The starting design is a nanobody of 124 residues, set against a minor tail protein, or possibly one domain of it. All structures and binding effects described here are computed, and none has been measured. Residues are numbered sequentially along each chain, not by an antibody scheme.

Target sequence: MSTAMAPATVGSILTTVEDLDALPVGTIVLGDPEGTHSYEDNRQLALQKRSDGDSPAYWFPSWDTDIFNAIASDEAVERFHLGPFQVLWLPPAG

Starting nanobody: EVQLVESGGGLVQPGGSLRLSCAASGRTSNTYAMGWYRQAPGKGRELVAGIIARNDATGYADSVKGRFTISRDNAKNTLYLQMNSLRPEDTAVYYCAFLLDDDSTSLYRRYYYWGQGTLVTVSS

Folding the sequences together gives this model.
Amino acid sequence: MSTAMAPATVGSILTTVEDLDALPVGTIVLGDPEGTHSYEDNRQLALQKRSDGDSPAYWFPSWDTDIFNAIASDEAVERFHLGPFQVLWLPPAG
Amino acid sequence: EVQLVESGGGLVQPGGSLRLSCAASGRTSNTYAMGWYRQAPGKGRELVAGIIARNDATGYADSVKGRFTISRDNAKNTLYLQMNSLRPEDTAVYYCAFLLDDDSTSLYRRYYYWGQGTLVTVSS
């Protein structure tokens, strides 16, 4: 039996690199919504997916869009353990 | 420890070109990102162009897109900024920056290293 994943909606909880990569540019998520991360700096971060058209899309802390602060989806999930990710806002459908 | 030495600044007329170089020495194997910032008199420091080390993805300030090109030469451990079609508004001290990280799981254990800066003046 095959399953098709429904598109993420506001409030969806996402946990995987593939889930984050599938989100549209402009999406805002809240990482670690329950505030459980052992490192305070990694707790409850609001992140926005951004791209300038010439580079892959990256996640940026809401307070800074400098490319030096860009976080790839795999880094967010697998290195920094910023998840789970709750979708806070989705850009309008095209 | 990383040391960064910029060169290539100078006085140039509007419409001219300059190429900035940043020679890096020391341990650069843990570099997360590298790039150029600038600071004009009376203004804050702003990003001009950067490279993400893992995949060479680049980013540019809107004000320089199409005119400036960032590149690196790993064999020479050198970062470049080619600046074309220079305008008086590009006048600033330009700083090379490397962001190193220690492979920590903490987001904020990445450290900036800065050069001393090189002055670019665009004036007729």

The nanobody uses all three CDR loops and part of its framework. Its Ala33, Tyr37, Leu47, Ala97, Leu99 and Tyr112 gather around Phe68, on a target helix, and Tyr37 also hydrogen-bonds to the target's Asp66. CDR2 lies against target Pro56, Tyr58 and Ile67, while its Arg54 forms salt bridges with Asp74 and Glu75. In CDR3, Leu107 rests on target Ile71 and Phe80, and Tyr108 on Asp41 and Trp63. Each trial is compared with the reference, the best design up to that point, and replacements are carried forward only if they improve on it.

Trial 1 makes the replacement Y108F, and predicted binding is unchanged. Without its hydroxyl, this CDR3 ring still lies against the target's Asp41 and Trp63, which suggests that the hydroxyl contributes little.

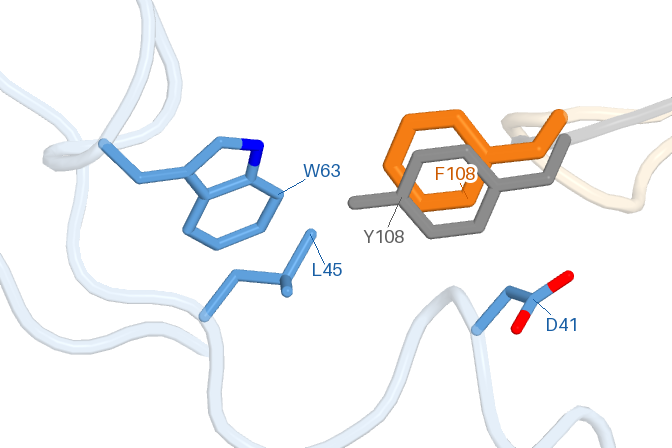
Y108F beside target Asp41, Leu45 and Trp63, with the old side chain gray, the new one orange and target residues blue. These views use one predicted model apiece and draw its polar contacts as dashes; the text follows the consensus of the predictions, so the two can differ.

In trial 2, Y112R is predicted to be neutral. Arginine has a long aliphatic stem and touches the target's Phe68 as tyrosine does, so this CDR3 position appears not to need a ring. The binder's Arg110 also reaches target Phe80, with no net benefit.

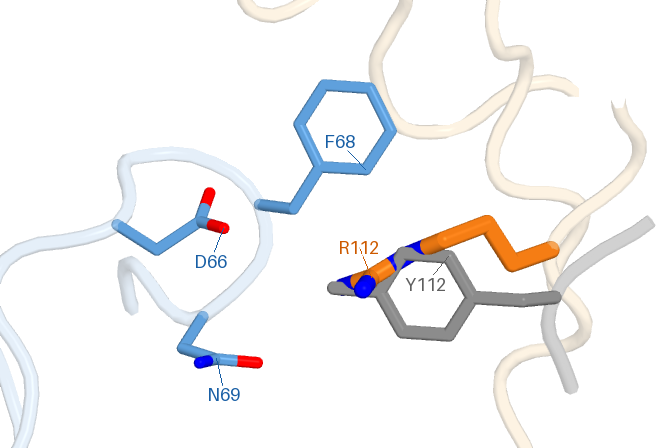
Y112R with target Asp66, Phe68 and Asn69.

Trial 3 combines N55F+L99F+Y108E+R110N and underperforms in silico. In CDR2, Phe55 touches the target's Tyr58 but cannot keep asparagine's hydrogen bond to it. Phe99 stays on target Phe68, while Asn110 loses a contact that was already marginal. Glu108 leaves target Trp63 and only grazes Asp41, whose negative charge it shares. The binder's Tyr32 also lets go of Glu75. Any of these losses could contribute.

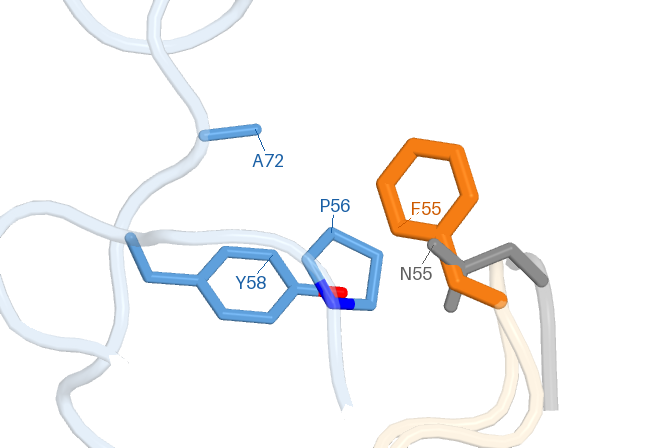
N55F with target Pro56, Tyr58 and Ala72.

Trial 4 introduces Y32R in CDR1, and predicted binding is improved. Tyrosine hydrogen-bonds to the target's Ala70 backbone and to Glu75. Arginine keeps the backbone bond and meets Glu75 in a salt bridge. The charge pairing probably accounts for the gain, despite the nearby positive charge of target Arg79. This design becomes the reference.

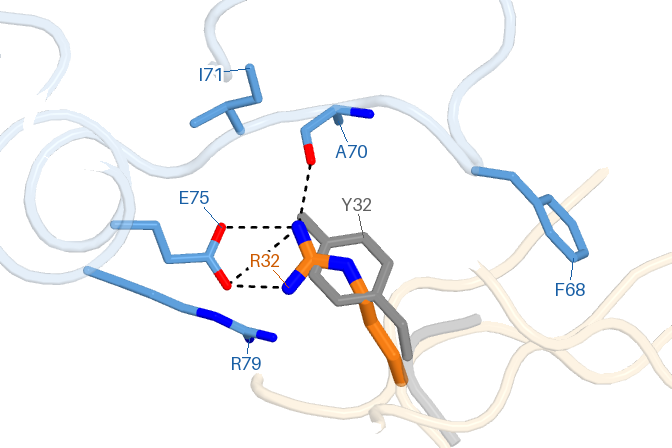
Y32R with target Phe68, Ala70, Ile71, Glu75 and Arg79.

With S104Q+S106Y+L107I+Y108K, trial 5 yields a poorer predicted binder. In the reference, Leu107 nestles among the target's Leu45, Ile71, Phe80 and Leu82, and its backbone bonds to Asn42. Ile107 retains only Leu45, and Lys108 touches Asp41 but not Trp63. Gln104 trades a backbone hydrogen bond with target Arg79 for a bond to Tyr39, while Tyr106 stays peripheral. Reduced hydrophobic contact is a plausible cause, though no replacement is tested separately.

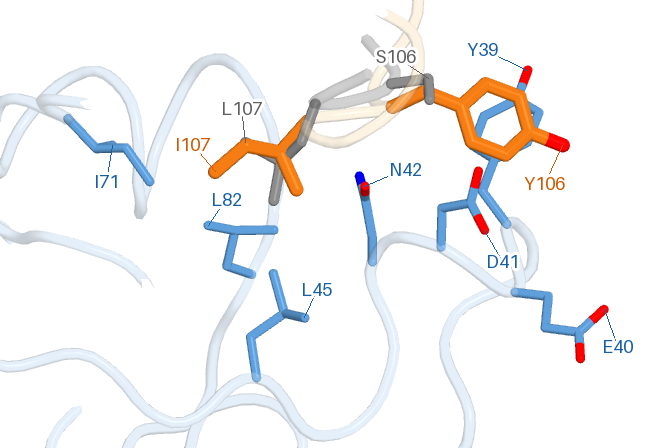
L107I and S106Y with target Tyr39, Asp41, Asn42, Leu45, Ile71 and Leu82.

The set in trial 6, L107V+Y108T+R110M+Y112G, is expected to hurt. Val107 keeps much of leucine's environment and reaches the target's Trp63, but loses Ile71. Thr108 hydrogen-bonds to target Asp41 and gives up Trp63. Met110 cannot reproduce arginine's bond to the backbone of target Phe68, and neither Gly112 nor framework Leu47 now touches that residue. The thinner cover around Phe68 may be part of the cost.

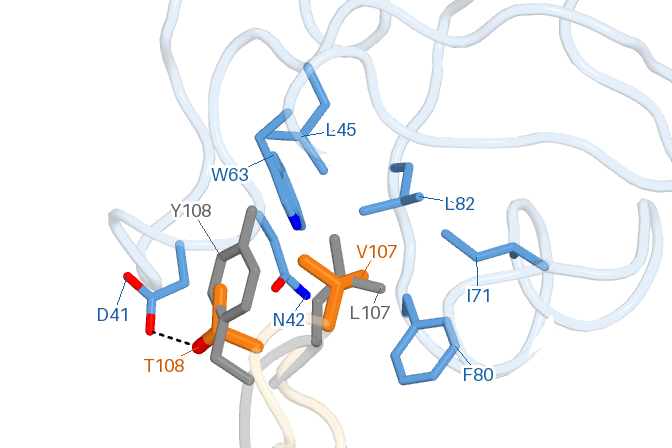
L107V and Y108T with target Asp41, Asn42, Leu45, Trp63, Ile71 and Phe80.

Trial 7 returns to Y108F, now alongside Arg32, and is predicted to be neutral. Either ring contacts the target's Asp41 and Trp63, so the hydroxyl again seems dispensable.

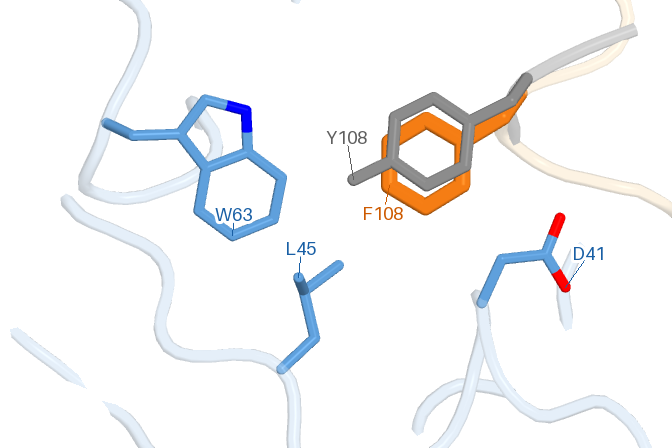
Y108F with target Asp41, Leu45 and Trp63.

In trial 8, A33Y+R54K+T105F+Y112N is predicted to be strongly deleterious. The variant cannot be placed reliably on the target, so only the old contacts offer clues. Tyrosine may crowd the space where Ala33 meets target Phe68, another partner of which, Tyr112, is removed. Lysine may not reproduce the salt bridges of Arg54 with target Asp74 and Glu75, and Phe105 lacks the hydroxyl that could bond to Tyr39. Which of these matters is unresolved.

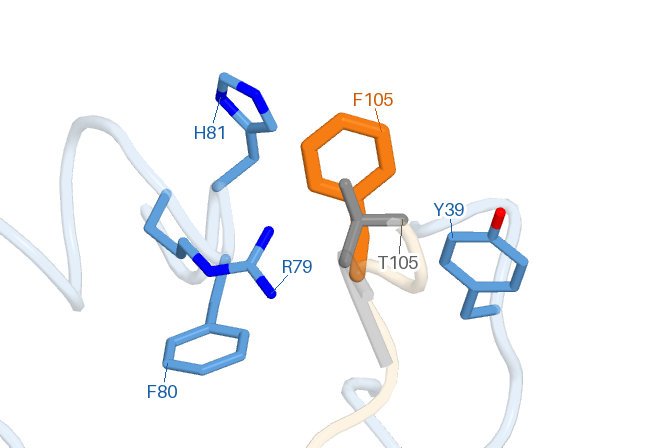
T105F with target Tyr39, Arg79, Phe80 and His81.

Trial 9 applies A97M+L99Y+T105V+Y112N to CDR3, and predicted binding is reduced. The larger Met97 and Tyr99 still touch the target's Phe68, but Asn112 no longer does. Val105 keeps the backbone bond to target Asn42 and meets Tyr39 without threonine's hydrogen bond. The decline could reflect these losses or excess bulk around Phe68.

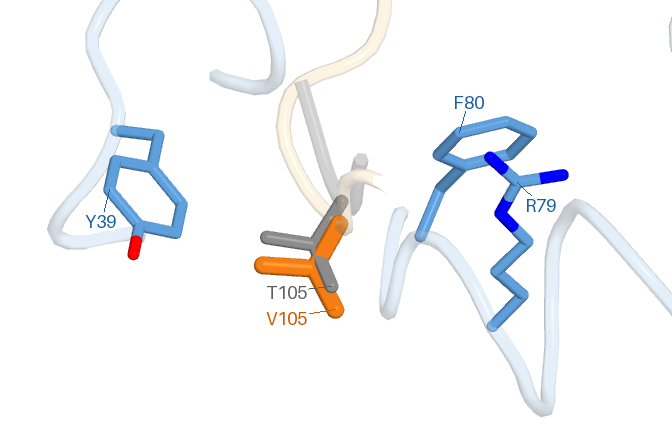
T105V with target Tyr39, Arg79 and Phe80.

Trial 10, N55S+L99E+L107N+Y108H, underperforms by a wide margin in silico. No dependable binding arrangement emerges. In the reference, Asn55 bonds to the target's Tyr58, Leu99 touches Phe68, and Leu107 and Tyr108 cover the hydrophobic surface that includes Ile71, Phe80 and Trp63. Polar side chains are costly to bury on such a surface, which may explain the result, but the individual effects are unknown.

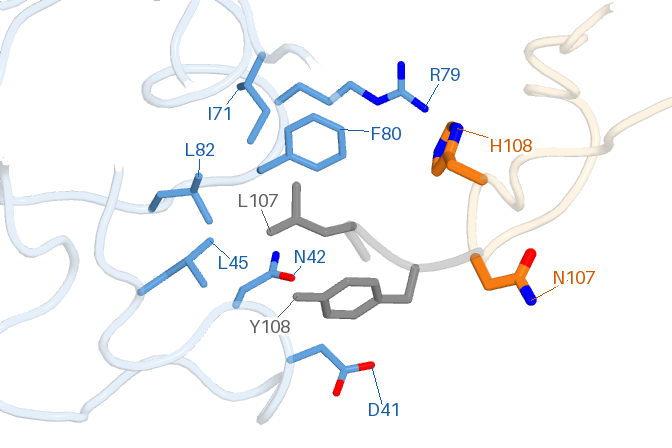
L107N and Y108H, with the variant laid onto the earlier design's pose, near target Asp41, Asn42, Leu45, Ile71 and Phe80.

The replacement in trial 11 is S106T, which leaves predicted binding unchanged. Serine only brushes the target at this CDR3 position. Threonine, larger by a methyl group, settles against target Tyr39, but the contact seems too minor to matter.

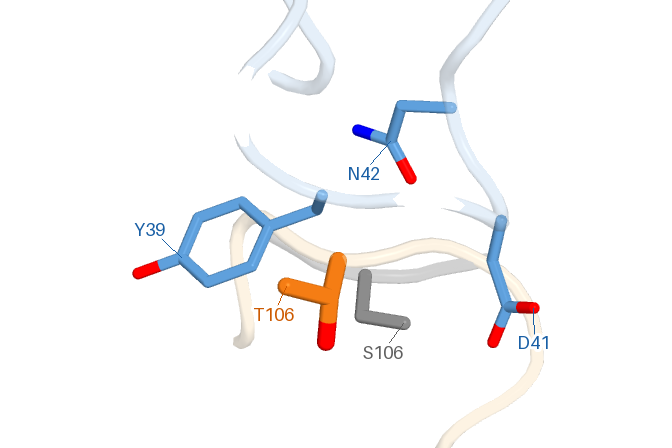
S106T with target Tyr39, Asp41 and Asn42.

Trial 12 combines L100F+L107P+Y108F+Y112R and outperforms the reference in silico. Pro107, lacking a backbone NH, loses leucine's bond to the target's Asn42 and narrows its contacts to Ile71 and Phe80. Phe108 spreads from target Asp41 and Trp63 onto Leu45 and Pro61. Arg112 exchanges contact with Phe68 for a hydrogen bond to Asn69, and position 100 remains away from the target. The binder's Arg109 gains a salt bridge with Asp41, and its Asp102 a backbone bond with Arg79. CDR3 appears to sit differently, and all four replacements enter the reference.

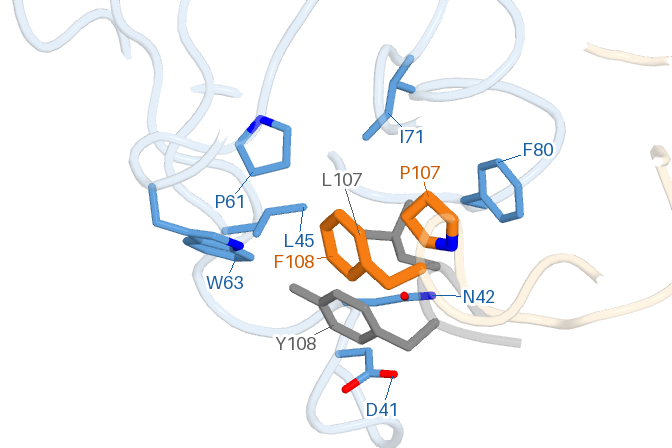
L107P and Y108F with target Asp41, Asn42, Leu45, Pro61, Trp63, Ile71 and Phe80.

Restoring the hydroxyl with F108Y in trial 13 is predicted to be neutral. Tyrosine gains a hydrogen bond to the backbone of the target's Asp41 and keeps Leu45, but loses Pro61 and Trp63. The changes seem to cancel, and the reference keeps Phe108.

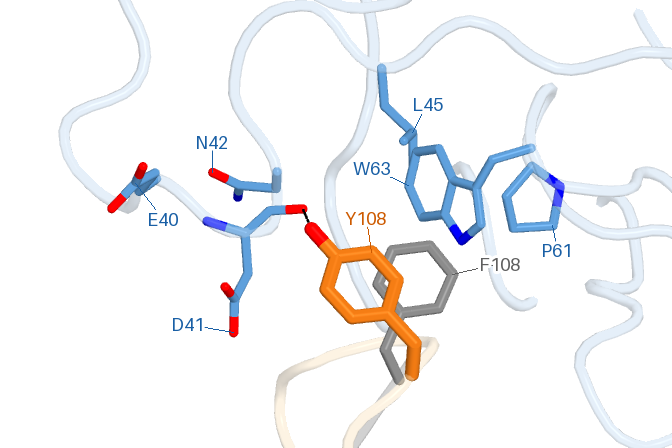
F108Y with target Asp41, Asn42, Leu45, Pro61 and Trp63.

In trial 14, N55D+R109D+Y111K+R112Y is expected neither to help nor to hurt. Asp55 preserves asparagine's contacts with the target's Pro56 and Tyr58. Asp109 forfeits the salt bridge to target Asp41, Tyr112 returns to Phe68 in place of the Asn69 bond, and position 111 makes no lasting contact before or after. A level result can conceal opposing effects, and none of these replacements is retained here.

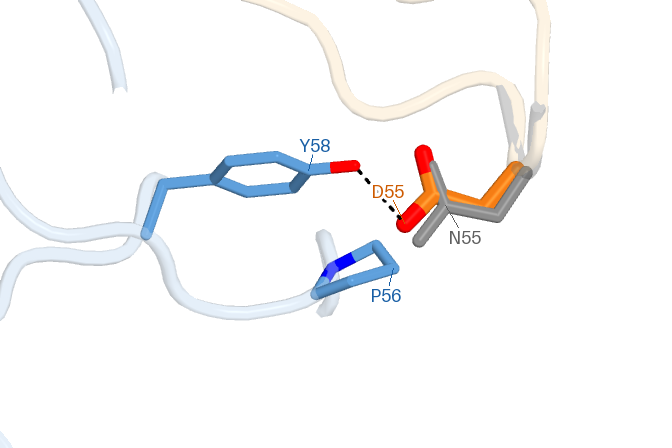
N55D with target Pro56 and Tyr58.

Trial 15 makes the reversion P107L and gives a poorer predicted binder. Leucine regains the backbone bond to the target's Asn42 and still touches Ile71 and Phe80. However, the binder's Asp102 loses its bond with target Arg79, Ser106 its bond with Asp41, and Phe108 its contact with Leu45. This isolates a predicted benefit of proline, whose constrained backbone probably holds neighbouring residues in useful positions.

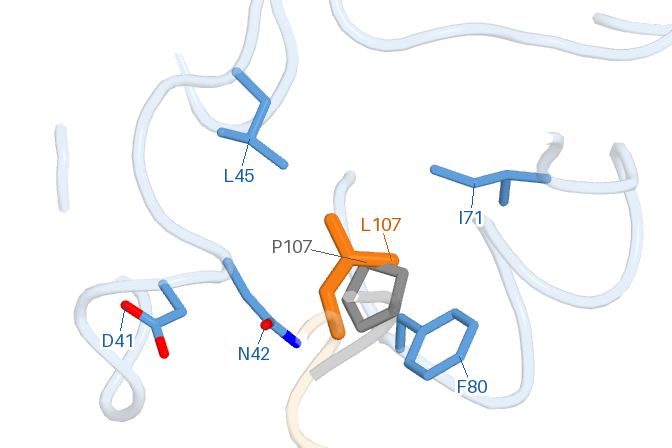
P107L with target Asp41, Asn42, Leu45, Ile71 and Phe80.

Trial 16 takes N55D alone, and it is predicted to be beneficial. Like asparagine, aspartate lies against the target's Pro56 and Tyr58 and hydrogen-bonds to the latter, while the binder's distant Thr105 picks up contact with Tyr39. The contacts do not readily explain the gain, although a carboxylate may accept the tyrosine's hydrogen bond more strongly. The accompanying replacements may have masked this effect in trial 14. Asp55 joins the reference.

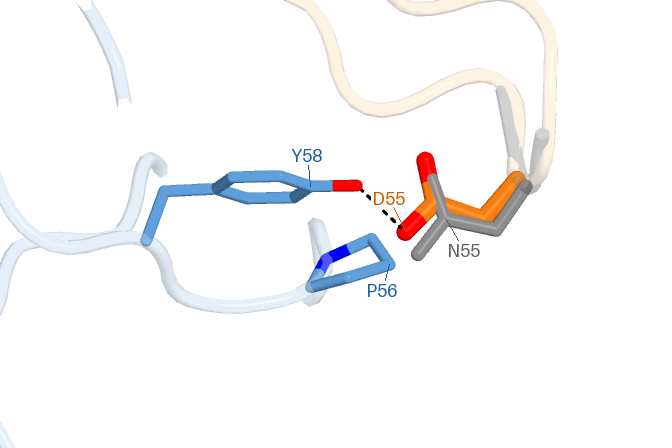
N55D alone, with target Pro56 and Tyr58.

With A33S+A57V+L99D+T105Y in trial 17, predicted binding is improved. In CDR2, Val57 extends alanine's contact with the target's Pro56 and Tyr58 to Ser55. Ser33 and Asp99 remain against target Phe68, and Tyr105 keeps threonine's contact with Tyr39 and backbone bond to Asn42. The binder's Thr58 and Arg112 lose their hydrogen bonds to Ser55 and Asn69. Larger side chains at 57 and 105 may fit more snugly, but the credit cannot be divided, and the contacts show no advantage for the charge at 99. All four are carried forward.

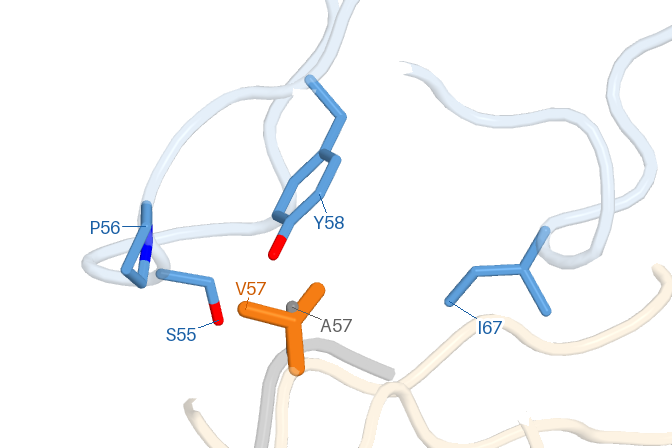
A57V with target Ser55, Pro56, Tyr58 and Ile67.

The best design overall therefore carries Y32R+A33S+N55D+A57V+L99D+L100F+T105Y+L107P+Y108F+Y112R. It is a far better predicted binder than the start, and its interface is modelled with confidence.

Final nanobody: EVQLVESGGGLVQPGGSLRLSCAASGRTSNTRSMGWYRQAPGKGRELVAGIIARDDVTGYADSVKGRFTISRDNAKNTLYLQMNSLRPEDTAVYYCAFDFDDDSYSPFRRYRYWGQGTLVTVSS

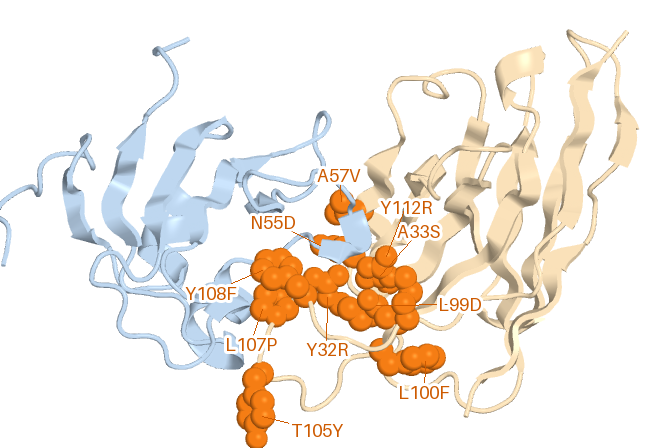
The final complex, with the target pale blue, the binder pale orange and side chains that differ from the start as orange spheres.

The predictions favor a binder that encloses the target's Phe68, here with framework Tyr37 and Leu47, small residues at 33 and 97, and the side chains at 99 and 112. These need not all be hydrophobic, since Ser33, Asp99 and Arg112 are accommodated. The target's acidic Glu75 and Asp74 are well matched by arginines at binder positions 32 and 54, with direct evidence for Arg32. Beside target Pro56 and Tyr58, aspartate is preferred to asparagine at 55, and valine fits at 57.

In CDR3, the predictions favor proline over leucine at 107, against target Ile71 and Phe80, followed by phenylalanine or tyrosine at 108 for the surface around Leu45 and Trp63. They argue against combinations that put polar or charged residues in place of that ring, add bulk at 33 or 97, or shorten 112 until it leaves Phe68, although these cautions rest on grouped replacements. Nor do they favor a hydrogen bond at the expense of loop shape, since the bond that Leu107 restores comes with weaker predicted binding.